The binder covers a surface made mostly of loops on an Fe2OG dioxygenase domain-containing protein from Actinomycetes, where exposed aromatic and aliphatic side chains sit among arginines and lysines. It is a 65-residue minibinder. All structures and outcomes here are computed predictions, and no affinity has been measured.

Target sequence: MERLSLRRVVSPEEATTLVGTRVGEHEPTHSEPFIATDADTGETVMAVLPVEAPDLRRACLSLKYTDLRRASGAKNLSANFGYQPRRPSYSRDACRASGVAKEFPAAEAALDAWAGALARMLRQIDAKIEARDRETMLQVGSTWKLGDSELWTSGVINRSSTLPYHRDGFNFPTWSAMPVFRRGMNGGHLHIPEYGVVLPCRDSTAVFFPGHQLVHGVTPMQLRKPDGYRLSVVYYALKGMKSCLEGALETEYAQKARTAREQNQARLIAERRQP

Starting binder: MFEENLRRLKEAAYTIPSISVERVKKAESFMRKKLEGSNIKIDPDNQGDAQDVARDILKEYEEEQ

This is the structural model for those sequences.
């Protein structure tokens, strides 16, 4: 495994000015898998490793994805797996399973099993990082974590979609893992401007990085073949999951919250109808 | 804390799959006015809620154009 020492070339403050801007055309700055440390601190800051996961590829390809340009009435180019926090603003008062878990349980099982495998890979990359992240994640009950990972609560599968430069500010400040499966697609690599690195998101590789802390974005993609695709499977931990209660307590919480909202709404309606 | 609330809203918008940077930039003044003129609070711990708020505000802006 290649080990790189990378120097920070853009400060975190400078990188923040890129947030919300389009990622330009960039070729990978490195062609092979690697583990990288910061040249000044010695801390591990990112990694790209090969992964043999034909079962995970098949699971992701079995999901329903719609390309707006290719199908009338097409929906999102992504699918959420794992768990989601409460959405009280939208009358969803309980922590819950995502759409993949509900509609594609066999695919969710593969995704959840791979959370454990990816956590073991993170430990091989840097055991201190994995241990620190596991300690942070004690804030979330084990039933809300994927498989036996004890690290991740949630994830998204992106099919041939990109994002501008951003940080994952809604995640815990823990590392993310991103297996990539692709065919017949140019581009779609991960730029981390703070280190001047474009990570090679090749077929059957997994990218590991602290997405809460580092600004990152995906380079433009171009289809080489009509049936081309790029699947990124992003595992992360949502901060909102820290509020999720275990078992029946979560159900009870949600019922009480719903009842209170309905009572308050009835009170407001009664007040508007003053005698 | 309007600036922090706006920053979180924009951050959420930029994580919406296939979001157009130009779309968000065009709506930024409207987003600011919407947050300043309302009780909308962007929960820093709830990405899905924040993304849905961002989608709603972007839709409203575009309907008024």
């Amino acid at each position: 495994m290649e080990r790189l020492s990378l120097r920070r070339v853009v400060s975190p403050e400078e990188a923040t000015t890129l947030v919300g801007t389009r990622v330009g055309e960039h070729e990978p700055t490195h062609s092979e898998p690697f583990i990288a440390t910061d040249a000044d601190t010695g801390e591990t800051v990112m990694a790209v490793l090969p992964v043999e996961a034909p079962d995970l590829r098949r699971a992701c390809l079995s999901l329903k994805y719609t390309d707006l340009r290719r199908a009338s009435g097409a929906k999102n180019l992504s699918a959420n797996f794992g768990y989601q926090p409460r959405r009280p603003s939208y009358s969803r008062d309980a922590c819950r399973a995502s759409g993949v878990a509900k509609e594609f349980p066999a695919a969710e099982a593969a995704l959840d099993a791979w959370a454990g495998a990816l956590a073991r890979m993170l430990r091989q990359i840097d055991a201190k990082i994995e241990a620190r992240d596991r300690e942070t994640m004690l804030q979330v009950g084990s039933t809300w974590k994927l498989g036996d990972s004890e690290l991740w609560t949630s994830g998204v599968i992106n099919r041939s979609s990109t994002l501008p430069y951003h940080r994952d500010g809604f995640n815990f400040p823990t590392w993310s893992a991103m297996p990539v499966f692709r065919r017949g697609m140019n581009g779609g690599h991960l730029h981390i401007p703070e280190y001047g690195v474009v990570l090679p998101c090749r077929d059957s590789t997994a990218v590991f990085f602290p997405g809460h802390q580092l600004v990152h974005g995906v380079t433009p993609m171009q289809l080489r073949k009509p049936d081309g695709y790029r699947l990124s499977v992003v595992y992360y931990a949502l901060k909102g999951m820290k509020s999720c209660l275990e078992g029946a307590l979560e159900t009870e919480y949600a019922q009480k919250a719903r009842t209170a909202r309905e009572q308050n709404q009835a009170r407001l309606i009664a007040e508007r109808r003053q005698p | 804390m309007f600036e922090e609330n706006l920053r979180r809203l924009k951050e959420a918008a930029y994580t919406i799959p296939s979001i157009s940077v130009e779309r968000v930039k065009k709506a930024e003044s409207f987003m600011r006015k919407k947050l300043e003129g309302s009780n909308i609070k962007i929960d820093p711990d709830n990405q899905g809620d924040a993304q849905d708020v961002a989608r709603d505000i972007l839709k409203e802006y575009e309907e008024e154009q």

In the starting model, the binder's first two helices and the loop between them lie along target G20, R22, P164 and H166. The next loop meets target K239 to K242, and helix 3 runs past target R87, S89 and Y90. Helices 1 and 3 both reach target F170. Each candidate is made from the best design so far, the template, and compared with it.

## D45→L

The predicted result of D45→L is a setback. Binder D45, in the loop before helix 3, forms salt bridges with target K239 and K242, and its backbone hydrogen-bonds to that of G240. With leucine, the complex cannot be modelled reliably. Leucine is similar in shape but uncharged, so the likely cost is the loss of a carboxylate facing the lysines. Aspartate stays.

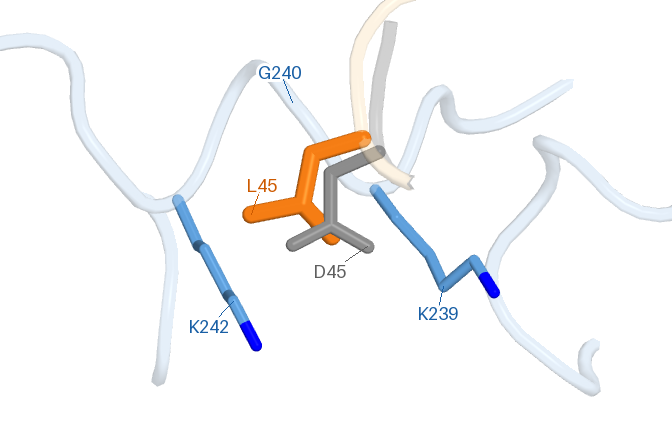
D45→L beside target K239, G240 and K242, with the old side chain in gray, the new one in orange and target residues in blue. Each close-up shows one of several predicted models, with close polar atoms joined by dashes; the discussion ignores those that don't recur across predictions.

## P17→Y

Judged against the template, the P17→Y candidate has a looser predicted hold on the target. Binder P17 sits in the loop after helix 1 and rests against target S78, whereas the tyrosine version has no dependable placement. Proline is compact and restricts the backbone, so tyrosine may both relax the loop and add more bulk than fits. The template keeps proline.

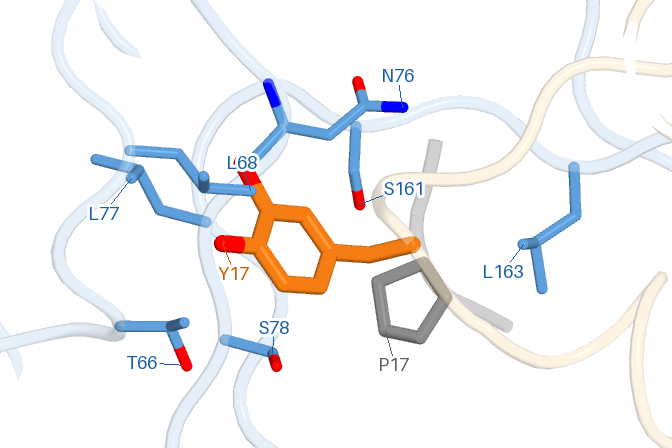
P17→Y among target residues that include S78, S161 and L163.

## E22→D

If E22→D were made, binding would be expected to stay about the same. Binder E22, on helix 2, forms a salt bridge with target R22, and so does aspartate. The long, flexible arginine can presumably accommodate an acid that is one methylene shorter. With nothing gained, glutamate remains.

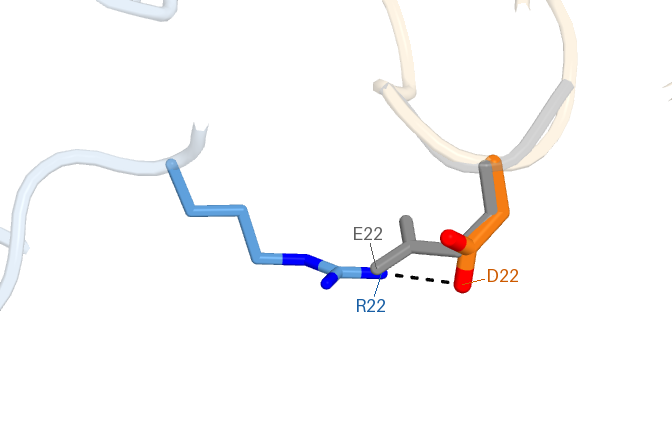
E22→D opposite target R22.

## G48→Q

With G48→Q, predicted affinity climbs. Binder G48, near the start of helix 3, only grazes target R87, while glutamine lies against both R87 and Q84. It plausibly fills vacant space, and it also favors a helix more than glycine does.

Contacts shift elsewhere too. Binder Y14 gains target V19, and binder P17 trades target S78 for L163. Binder E11 and I19 no longer rest against target F170 and P164, respectively. The benefit may therefore not be wholly local. This candidate becomes the template.

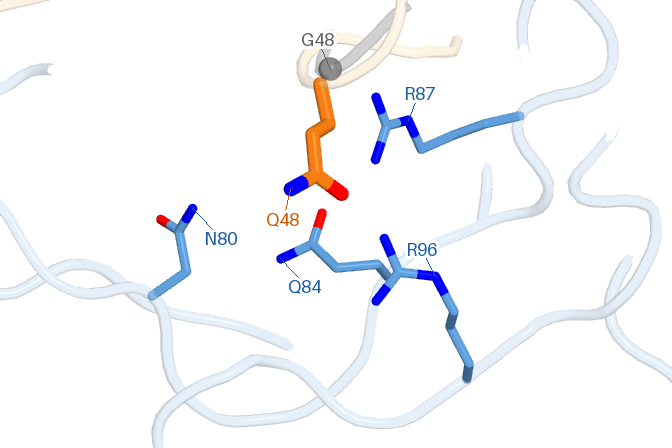
G48→Q near target N80, Q84, R87 and R96.

## D49→E

In the prediction, D49→E amounts to an improvement. In the template, D49 on helix 3 leans against target R87 and Y90 and hydrogen-bonds to S89. Glutamate keeps all of this, settles against S89 and adds a hydrogen bond to its backbone. The extra methylene seems to let the same acidic group engage the loop more fully. E49 is carried forward.

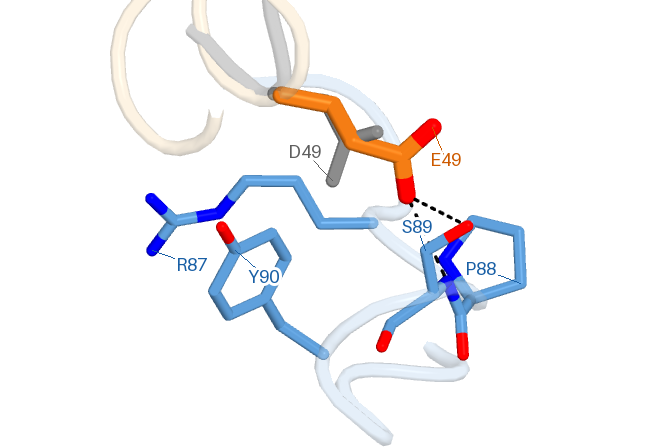
D49→E against the target loop of R87, P88, S89 and Y90.

## V21→E

Next to the template, V21→E gives a much weaker modelled grip. Binder V21, on helix 2, nestles against target G20 and P164, and with glutamate no trustworthy arrangement emerges. A glycine and a proline ring offer a small, largely nonpolar surface. A carboxylate there would probably shed water without finding a compensating partner, even with target R22 nearby. Valine is retained.

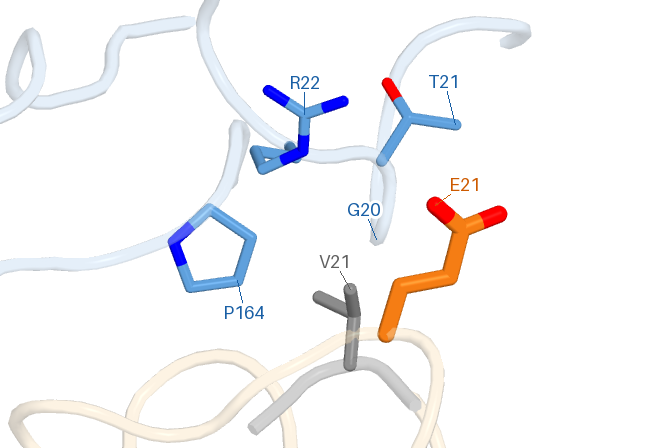
V21→E beside target G20, T21, R22 and P164.

## N46→G, Q47→M and Q48→F

Making N46→G, Q47→M and Q48→F together is predicted to improve binding. Binder N46, just before helix 3, hydrogen-bonds to the backbone of target R86. Glycine gives that up and only skims target F170. On the helix, methionine keeps the contacts of Q47 with target F170 and L238 and adds Y236. Phenylalanine keeps those of Q48 with target Q84 and R87 and extends to N80, P85 and L238.

Farther away, binder P17 returns to target S78 from S161 and L163, binder I19 regains target P164, and binder Y14 leaves target V19.

Replacing two amides with hydrophobic side chains beside target L238 plausibly buries more nonpolar surface, but the gain cannot be assigned to any one mutation. All three enter the template.

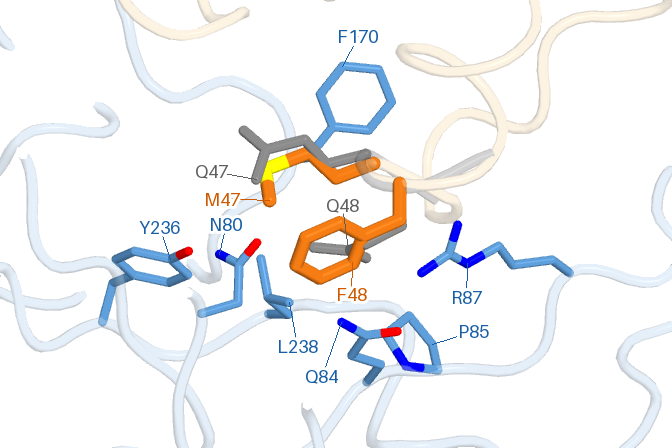
Q47→M and Q48→F among target N80, Q84, P85, R87, F170, Y236 and L238.

## F48→A

Under F48→A, computed affinity falls sharply. The ring of binder F48 spans target N80, Q84, P85, R87 and L238, and a methyl group could cover little of that space. The alanine candidate has no credible bound model. Earlier designs did dock with glycine or glutamine here, so the dependence on the ring may arise from the mutations made since. F48 stays.

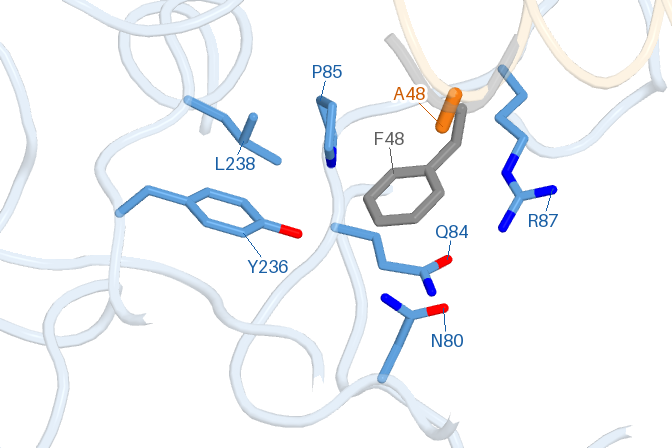
F48→A, laid onto the template's pose, with target N80, Q84, P85, R87, Y236 and L238.

## E49→D

The forecast for E49→D is a large setback. Back at aspartate, binder residue 49 still touches target R87 and S89 and keeps its hydrogen bonds to S89, including the one to the backbone. It loses contact with target Y90.

That modest change does not fully explain so large a drop, particularly as aspartate could reach Y90 in an earlier template. Still, the comparison favors glutamate in both directions, which suggests that length matters here. The template keeps E49.

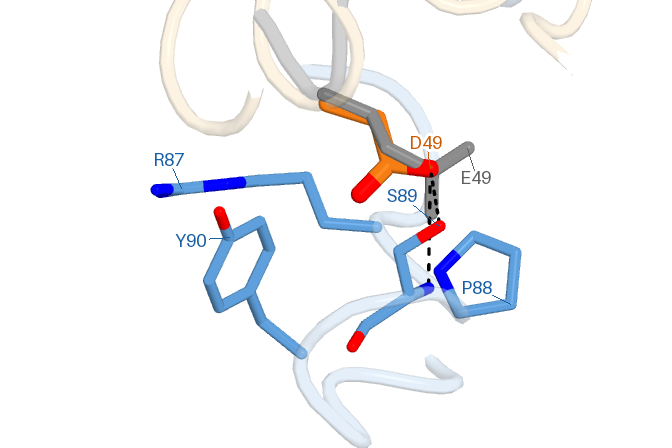
E49→D alongside target R87, P88, S89 and Y90.

## F48→M

Compared with the template, the F48→M candidate is predicted to hold the target far more loosely. Phenylalanine's contacts, from target N80 across to L238, give way to a complex too uncertain to interpret. Methionine is hydrophobic and fairly large, so those properties alone appear insufficient. A flat, rigid ring may fit between target P85, R87 and L238 in a way that a flexible chain cannot. The mutation is dropped.

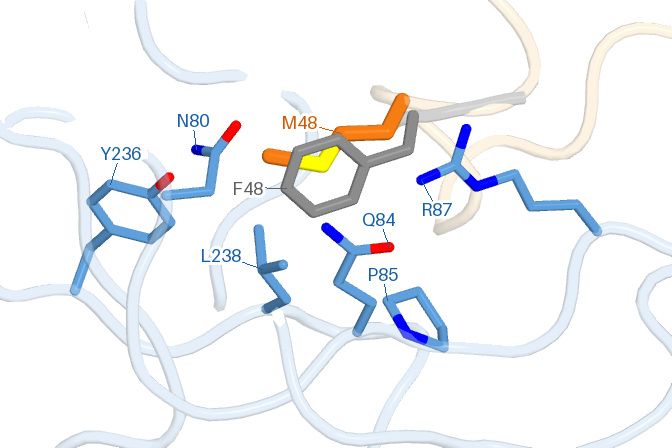
F48→M, superposed on the template's pose, amid target N80, Q84, P85, R87, Y236 and L238.

## F48→W

Were F48→W made, modelled binding would be severely compromised. Tryptophan preserves aromatic character at this binder position, yet it cannot be placed convincingly in the site that phenylalanine occupies beside target P85, R87 and L238. The indole may simply be too wide. Together with alanine and methionine, this points to a close requirement for size and shape in this template, which retains F48.

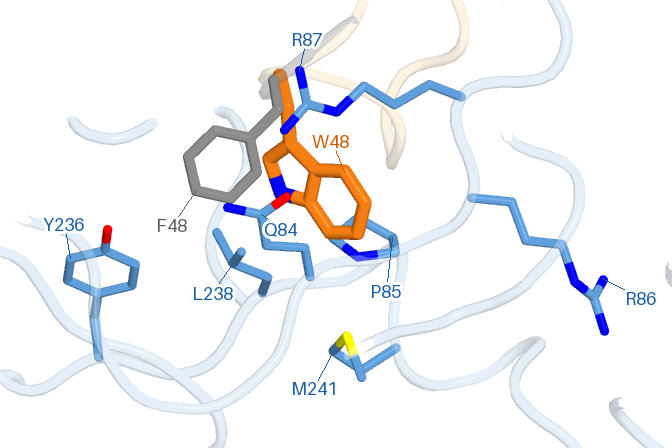
F48→W, overlaid on the template's pose, near target residues including P85, R86, R87, L238 and M241.

## Y14→Q, D52→W and D56→V

Where Y14→Q, D52→W and D56→V are combined, predicted affinity drops steeply. Binder Y14, on helix 1, lies over target G20 and P164. On helix 3, binder D52 forms a salt bridge with target R87 and a backbone hydrogen bond to Y90, while binder D56 also hydrogen-bonds to Y90. Both acids rest against that tyrosine.

The candidate yields no reliable complex. It removes an aromatic contact at one end of the interface and charged, polar groups at the other. Any of these losses could matter, as could the bulk of tryptophan, and their effects cannot be separated. None of the three is kept.

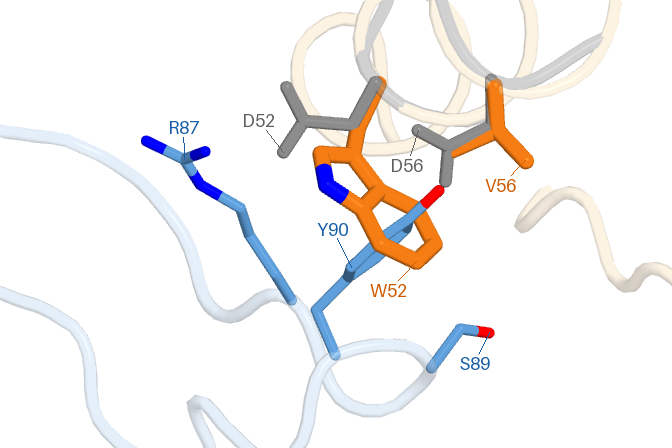
D52→W and D56→V, laid onto the template's pose, beside target R87, S89 and Y90.

## D43→A

D43→A comes out of the prediction as a setback. Binder residue 43, in the loop before helix 3, makes only glancing contact with target F170 as either aspartate or alanine. The changes appear next door: the backbone of binder P44 gains a hydrogen bond to target K239, and binder D45 settles against G240 but loses its salt bridge with K242. D43 may help shape the loop so that D45 can reach both lysines, although that is an inference. Aspartate remains.

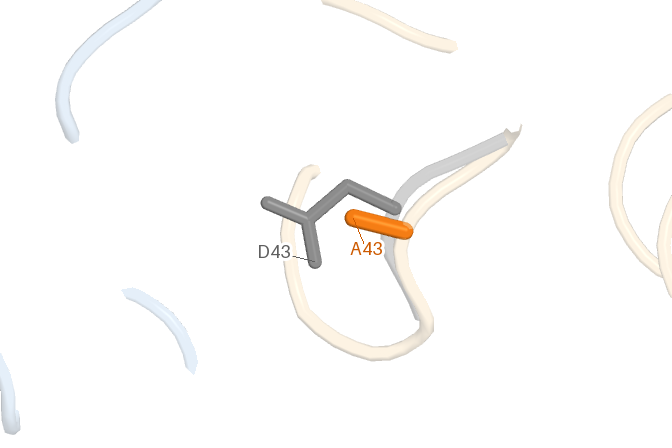
D43→A, with no target residue close enough to be drawn.

## A12→V

Relative to the template, A12→V gives a firmer computed hold. Binder residue 12, on helix 1, touches target F170 both before and after, and valine's extra methyl groups plausibly cover the ring better.

Meanwhile, binder Y14 regains target V19, binder P17 moves from target S78 to S161 and L163, and binder I19 leaves target P164. The reverse shift also accompanied an improvement, so neither arrangement is clearly preferable. V12 joins the template.

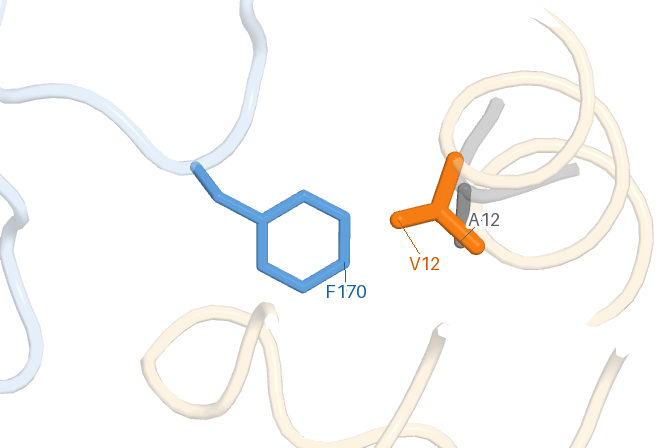
A12→V against target F170.

## E22→W

If E22→W were introduced, predicted binding would suffer badly. The salt bridge from binder E22 to target R22 disappears, tryptophan finds no stable contact, and the binder shifts on the target. An indole can stack against arginine, but it does not do so steadily here. Since aspartate is tolerated, the negative charge probably helps hold helix 2 in place. E22 is kept.

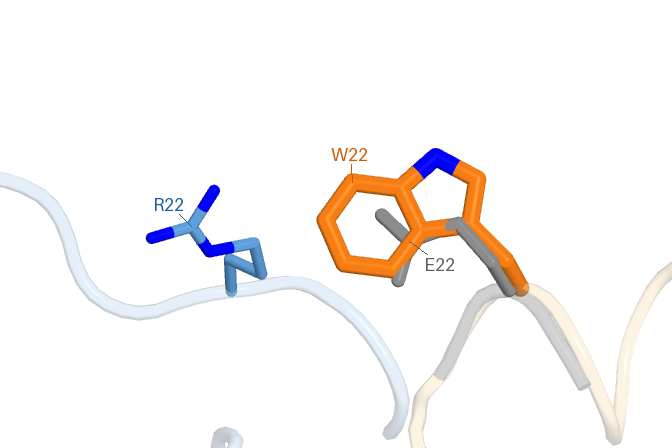
E22→W beside target R22.

## What the target wants

The best design overall is the A12→V candidate. Relative to the start, it carries A12→V, N46→G, Q47→M, G48→F and D49→E. It is predicted to bind far better, and its interface is modelled with confidence.

Final binder: MFEENLRRLKEVAYTIPSISVERVKKAESFMRKKLEGSNIKIDPDGMFEAQDVARDILKEYEEEQ

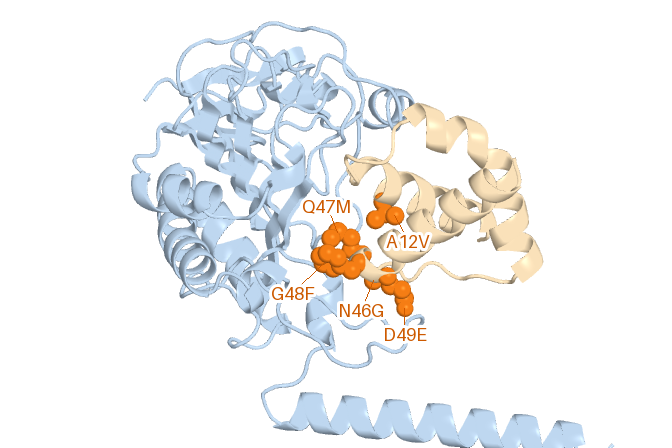
The whole final complex, with the target in pale blue, the binder in pale orange and side chains that differ from the start as orange spheres.

The predictions favor a hydrophobic center. Binder F48 fills the site around target P85, R87 and L238, and valine is preferred to alanine at binder position 12, against target F170. Binder M47 touches target F170, Y236 and L238, though its own contribution is not isolated. Toward the other end, the compact binder residues V21 and P17 suit the target's G20/P164 and S161/L163 surfaces, respectively.

Around these, the models favor acids: binder D45 facing target K239 and K242, with D43 possibly supporting its loop; glutamate at binder position 49 for the target's R87 to Y90 loop; and either glutamate or aspartate at binder position 22 for target R22. Binder Y14, D52 and D56 are best left in place, with the caveat that they are tested only together.

The predictions argue against swapping the acids at 22, 43 or 45 for nonpolar residues, shortening E49, putting an acid at 21 or a bulky ring at 17, and replacing F48 with a smaller, more flexible or larger side chain.